The target is methylated-DNA--protein-cysteine methyltransferase from Ligilactobacillus.

Target sequence: MNSTINTQIYYSPLGKLLLASNGQSLIGCWFEDQKYYAAGLCQTQMRDQQDHVLKQAALWLDQYFAGQNPGAGFVHLDPQVTEFRRSVLTALQQVLYGKVISYQDLAAQVKTPAVSSKYARSVAGAVAHNPLSIFIPCHRVVGSDGSLTGYAGGIERKKALLKLEQRKR

Starting nanobody, numbered sequentially along the chain: QVQLQESGGGLVQAGGSLRLSCAASGSTSSFIWAGWYRQAPGKQREFVAISFGDLTIYAGSVKGRFTISRDNAKNTVYLQMNSLEPEDTAVYYCNVKWALKQYWGQGTQVTVSA

Structure prediction before any mutation:
């Protein structure tokens, strides 16, 4: 039971998403061709089976791609990452829908206010290895000049997600 | 209840063209998105093209050859496929988002002979 990972494909307007659940929390959401796809999952523990978590994640994505801002706590998230990366992803979850943050400002939220560029590479690594695309909004992290630097799912998807969040409803 | 009817598939020689249609019935509301996926034998269903608001997104393998379009008055989405190659052979599925639900067509076969 605790070692079983349920997976399901969600067909989004930006391509297929692999959703992964441990039965209690969403532990993965990856675009099929993204960098670090399904990293950290054990193939022998995976099964193609919907559960309550995956159902809620799909409903969340339905609302998101309809141009809505789904509520926090709708789906329990548990990224399977190092403690440092988890602290970065936790800070990233505070970046509001339709807003962006620079890598330096994100780093400052994770470490003391005296920090900045010294941790930027470590923060960028944490952002790039985000196992929960969209649910944890790594697409909202940009360069200090506002440039779209990179995105594990590709720059075109990053542009589309940001544009979706800027639409007036 | 929304029903999707795909049409326009068939057999074509390499270099040829086909136009797929996907007509929705059961509602007059606009799609939030509409698009196409395809599945070749023994392979997973893959993204082809999507029309999502004012955004149009294509898979890299079909950029420049395929064009997606919509006729909102007819609740119909089209896929114009030019310069077809044997690798484009697949069952093509219409995918639409209406309200808070996704819908799929039954698929239309496209076969591209060398």
């Amino acid at each position: 039971m605790n070692s079983t990972i349920n997976t399901q494909i969600y067909y989004s307007p930006l391509g297929k998403l692999l959703l992964a659940s441990n039965g209690q929390s969403l532990i993965g959401c990856w675009f099929e061709d993204q960098k670090y796809y399904a990293a950290g999952l054990c193939q022998t523990q995976m099964r193609d089976q919907q559960d309550h978590v995956l159902k809620q994640a799909a409903l969340w994505l339905d609302q998101y791609f309809a141009g809505q801002n789904p509520g926090a706590g709708f789906v329990h998230l548990d990224p399977q990452v190092t403690e440092f990366r988890r602290s970065v992803l936790t800070a990233l979850q505070q970046v509001l829908y339709g807003k962006v943050i620079s890598y330096q400002d994100l780093a400052a939220q994770v470490k003391t206010p005296a920090v900045s560029s010294k941790y930027a590479r470590s923060v960028a690594g944490a952002v790039a290895h985000n196992p929960l695309s969209i649910f944890i909004p790594c697409h909202r992290v940009v360069g200090s000049d506002g440039s779209l630097t990179g995105y594990a799912g590709g720059i075109e998807r990053k542009k589309a997600l940001l544009k979706l969040e800027q639409r007036k409803r | 209840q929304v029903q999707l009817q795909e049409s326009g598939g068939g057999l074509v020689q390499a270099g040829g063209s086909l136009r797929l249609s996907c007509a929705a019935s059961g509602s007059t509301s606009s799609f939030i998105w509409a698009g196409w996926y395809r599945q070749a034998p023994g392979k997973q269903r893959e993204f082809v093209a999507i029309s999502f608001g004012d955004l149009t997104i294509y898979a890299g393998s079909v950029k420049g050859r395929f064009t997606i379009s919509r006729d909102n008055a007819k609740n119909t989405v089209y896929l114009q496929m030019n310069s077809l190659e044997p690798e484009d052979t697949a069952v093509y599925y219409c995918n639409v988002k209406w309200a808070l639900k996704q819908y799929w067509g039954q698929g239309t076969q496209v076969t591209v002979s060398a």

Every structure and binding effect here is computed, and none is measured.

We begin in the binder's CDR3. Under L100->S, predicted affinity for the target goes down. The leucine only grazes target D62, A66 and Q68, and the serine mutant has no reliable pose to inspect. Perhaps even that light, greasy contact is worth having.

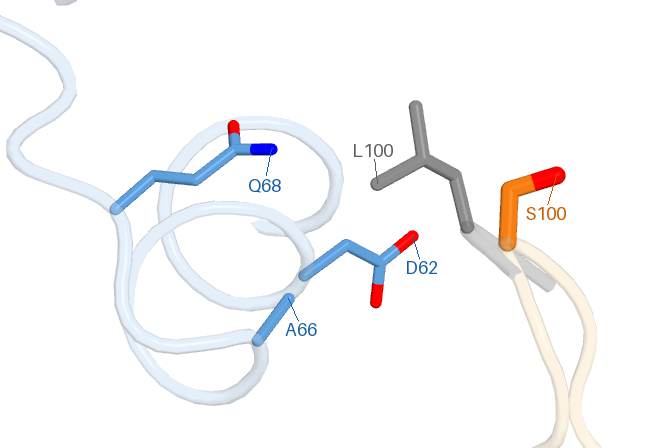
L100->S near target D62, A66 and Q68, with the old side chain gray, the new one orange and target residues blue. In every panel, a dashed line is a polar contact in that particular model; some don't hold up in repeat predictions, and the text doesn't count them.

With L55->I in CDR2, the binder's modelled hold loosens. Leucine rests against target A160 and K163, on a helix. Isoleucine branches closer to the backbone and may fit that surface poorly, though its placement is uncertain. We keep leucine.

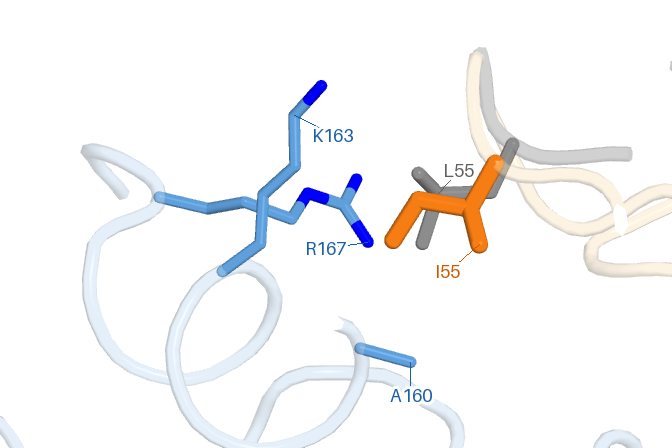
L55->I beside target A160, K163 and R167.

Should D54->E be made next door, recognition of the target is expected to continue about unaltered. The aspartate forms a salt bridge with target K163. Glutamate keeps the charge, which could explain the tie, but we cannot tell whether the bridge survives. Aspartate stays.

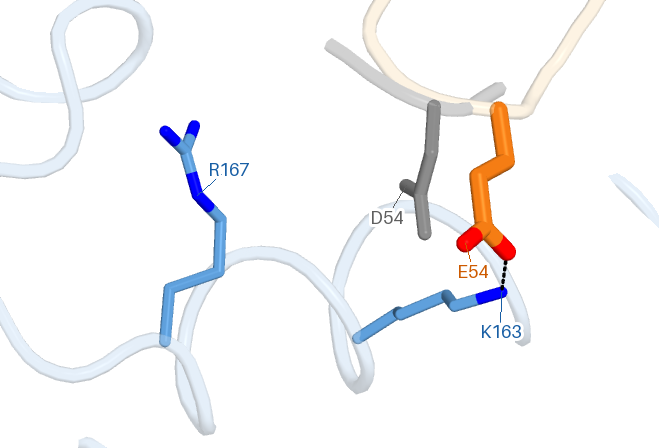
D54->E near target K163 and R167.

Swapped into the parent sequence, our best design so far, T28->I + W98->R greatly boosts predicted binding. Neither position, in CDR1 and CDR3 respectively, touches the target steadily before or after. The contacts therefore don't explain the gain, and we can't divide the credit. Both swaps join the parent sequence.

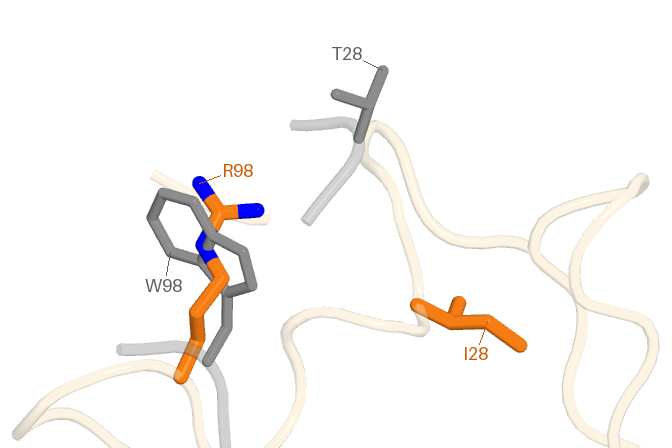
T28->I + W98->R, with the old binder laid onto the new pose and no target residue close enough to draw.

Our note on L100->E reads: probably a far worse binder. In the new parent sequence, this leucine packs against target Q63. The mutant cannot be placed with confidence, but we may be trading a nonpolar contact for a negative charge uncomfortably near target D62.

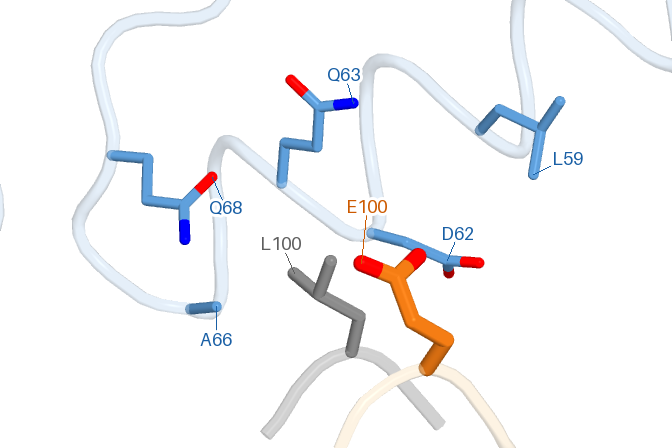
L100->E among target L59, D62, Q63, A66 and Q68.

Set W33->Y against the parent sequence, and it computes as far worse. This CDR1 tryptophan lies on target S12, P13 and F65. No dependable pose emerges for tyrosine; presumably its single ring cannot cover the proline and phenylalanine as the broader indole does.

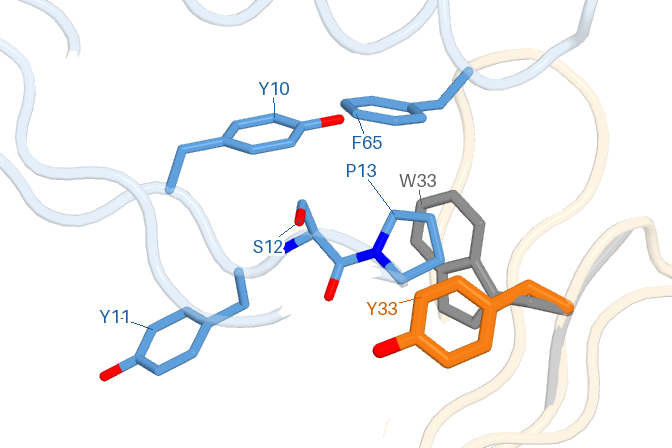
W33->Y laid onto the earlier design's pose, with target Y10, Y11, S12, P13 and F65.

Under G53->R + L100->N, predicted affinity falls. The binder's CDR2 glycine just brushes target R167, whereas arginine hydrogen-bonds to the backbone of A66 and packs on L164. Binder Q102 also gains packing on target Y11. But N100 gives up leucine's contact with Q63 and only skims D62. New contacts evidently don't guarantee a gain, and we can't say which swap costs us.

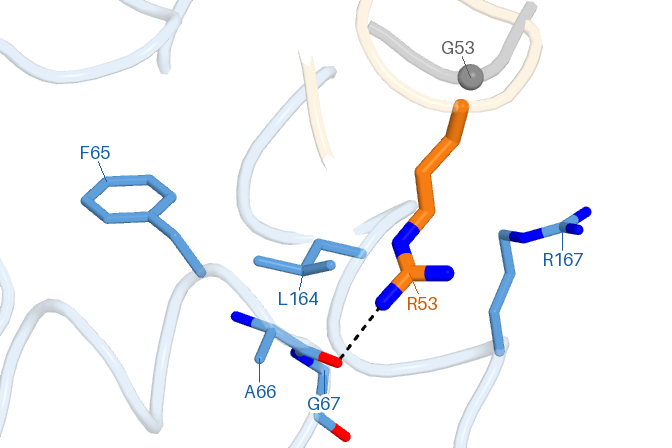
G53->R near target F65, A66, G67, L164 and R167.

With G53->E alone, the modelled hold loosens sharply. Where glycine hardly met target R167, glutamate packs against it and forms a salt bridge. That looks attractive, so the contacts don't account for the loss. Possibly the loop needs glycine's backbone freedom, which the arginine mutant also gave up.

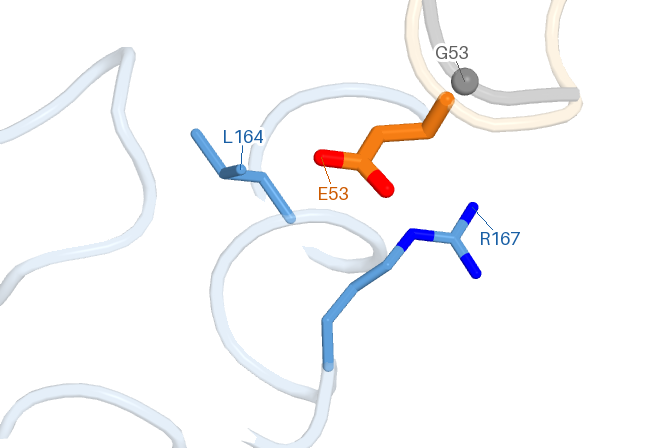
G53->E beside target L164 and R167.

Should D54->R + L100->T be made, predicted recognition deteriorates badly. In the parent sequence, binder D54 now makes only glancing contact with target K163, while L100 packs on Q63. The mutant's pose is unresolved. Arginine would put a positive charge near a lysine, and threonine offers less nonpolar surface, so either could contribute.

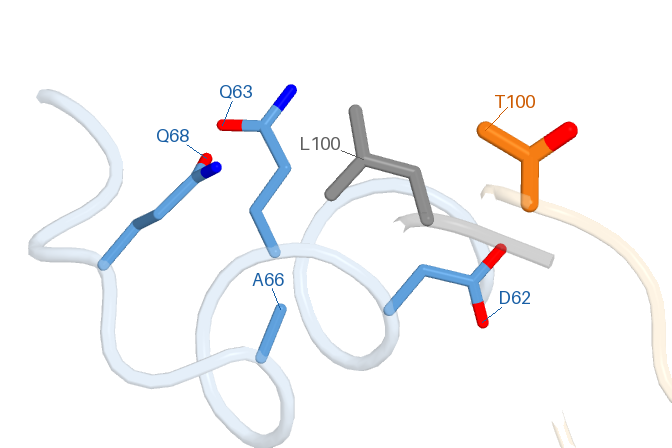
L100->T near target D62, Q63, A66 and Q68.

Swapped into CDR3, L100->R + Q102->E severely impairs computed binding. We are replacing both the leucine on target Q63 and a glutamine that hydrogen-bonds to the backbone of target Y11. Glutamate lacks glutamine's hydrogen-bond donor, which might matter, but we have no trustworthy pose and cannot separate the swaps.

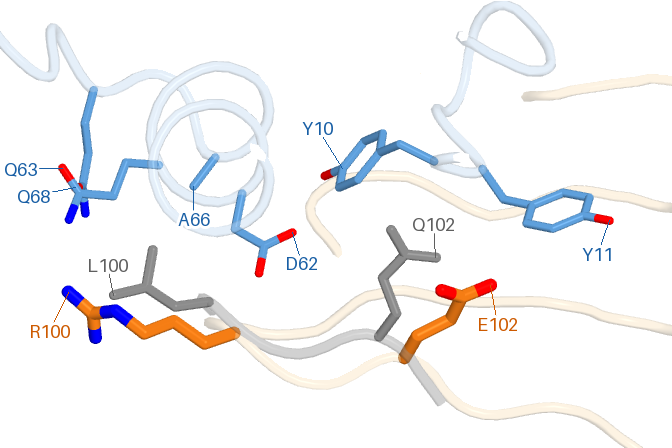
L100->R + Q102->E with target Y10, Y11, D62, Q63, A66 and Q68.

Our note on L55->M reads: probably a better binder. Methionine packs on the same target residues as leucine, A160 and K163. Its flexible, unbranched chain may settle more comfortably against the helix, which would also fit the loss with isoleucine. M55 enters the parent sequence.

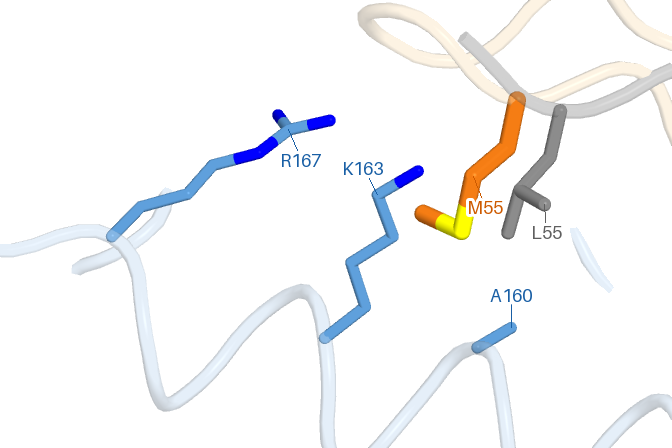
L55->M beside target A160, K163 and R167.

Compare S29->P with that parent sequence, and the prediction is roughly equivalent. Neither serine nor proline makes lasting contact with the target. This part of CDR1 seems to tolerate a stiffer backbone without profiting from it, so serine remains.

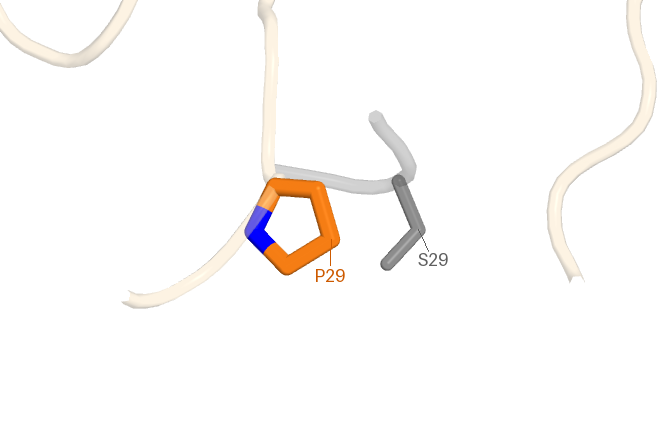
S29->P, with the old binder laid onto the new pose and no target residue near enough to show.

Under I32->L, also in CDR1, expected affinity goes down. Both side chains pack on target A66, and binder L100 even picks up contact with target D62. The contacts offer no clear explanation, and isoleucine stays.

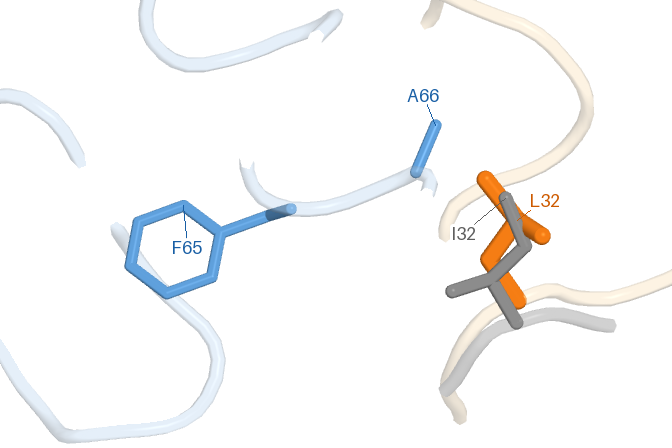
I32->L beside target F65 and A66.

With M55->L + Q102->E, the predicted hold becomes much looser. The swaps replace the methionine on target A160 and K163 and the glutamine bonded to the backbone of Y11, and no convincing pose results. We already know leucine fares worse at 55. Q102->E has now appeared in two heavy losses, which makes it suspect, although it is never tested alone.

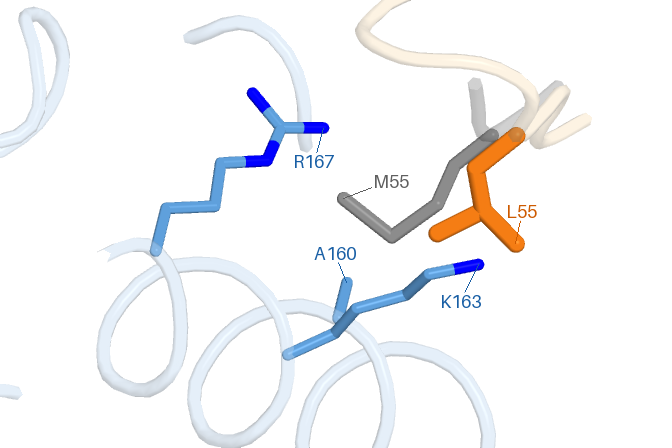
M55->L laid onto the earlier design's pose, near target A160, K163 and R167.

Should M55->L + I57->L be made in CDR2, modelled recognition deteriorates steeply. Binder position 55 keeps target A160 but loses K163. At 57, leucine retains isoleucine's contact with target L14 and adds E156. Giving up methionine probably explains part of the drop, but the share belonging to I57->L is not isolated.

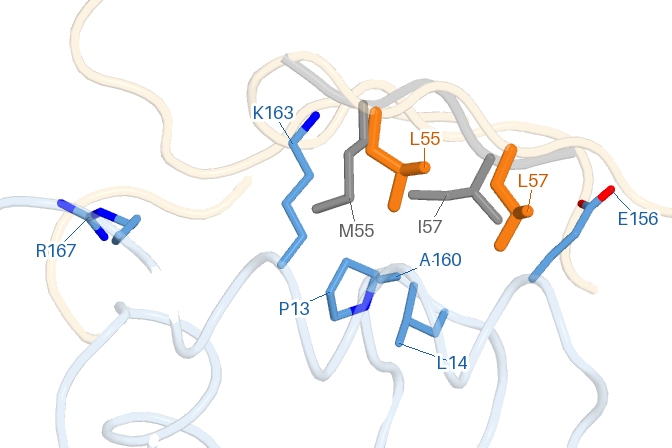
M55->L + I57->L among target P13, L14, E156, A160, K163 and R167.

Swapped into the parent sequence, I32->Y boosts predicted binding. Isoleucine sat on target A66; tyrosine packs on L164 and R167, and the pose shifts. Binder W33 gains packing on target L14 and L164, plus a hydrogen bond to the backbone of F65. Meanwhile, binder F52 leaves P13, F65 and L164. An aromatic ring suits leucine and arginine side chains, and the benefit may also come from seating W33 better. We carry Y32 forward.

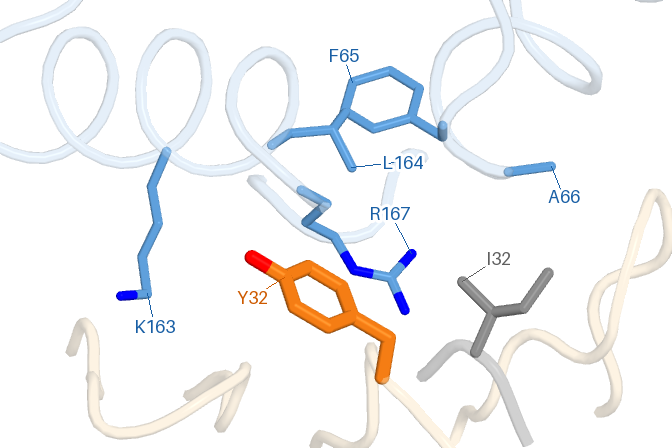
I32->Y with target F65, A66, K163, L164 and R167.

Our note on Y32->K reads: probably a far worse binder. Lysine leaves target L164 and R167 for A66, and the rearrangement reverses: binder F52 regains its former partners and W33 loses its new ones. Since isoleucine, leucine and lysine all sit on A66, the shift seems to depend on tyrosine. Lysine's charge may also be unwelcome near target K163 and R167.

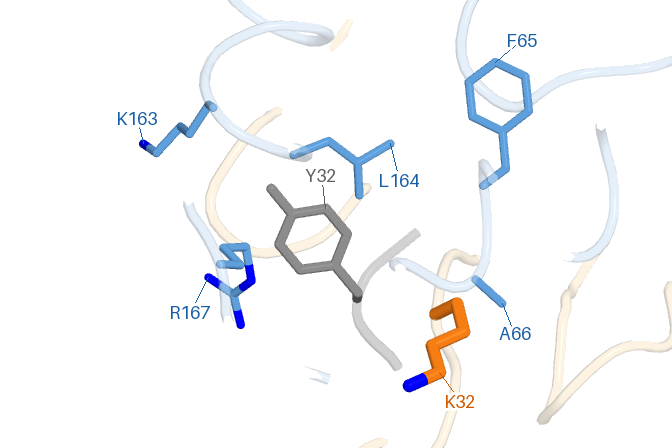
Y32->K with target F65, A66, K163, L164 and R167.

The best design overall thus carries T28->I + W98->R + L55->M + I32->Y. It is predicted to bind far better than the starting nanobody, with a confidently modelled interface.

Final sequence: QVQLQESGGGLVQAGGSLRLSCAASGSISSFYWAGWYRQAPGKQREFVAISFGDMTIYAGSVKGRFTISRDNAKNTVYLQMNSLEPEDTAVYYCNVKRALKQYWGQGTQVTVSA

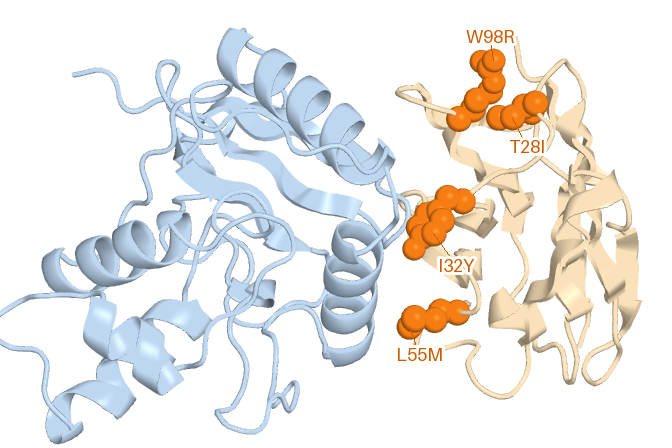
The whole final complex, with the target pale blue, the binder pale orange and side chains that differ from the start as orange spheres.

So what does this target want? The predictions favor aromatic cover of its nonpolar patch: tryptophan at binder position 33, over target P13, L14, F65 and L164, and tyrosine at 32, against L164 and R167. In CDR2 they favor glycine at 53, an acidic residue at 54 near target K163, and methionine at 55, which ends up on K159 and K163, with F52 alongside on A160 and K163. In CDR3 they favor leucine at 100 against target Q63, and keeping Q102 on the backbone of Y11. I28 and R98 help as a pair, without steady contact.

The framework contributes too, though no swap tests it. Binder Y37, R45 and W104 pack on target Y11, F47 covers L14 and G15, and K63 forms a salt bridge with E156.

The predictions argue against a smaller ring at 33, lysine or leucine at 32, branched side chains at 55, and polar or charged ones at 100. Treat R53, R54, L57 and E102 with caution, since each appears only in losing pairs. And as E53 shows, a new salt bridge need not improve predicted binding.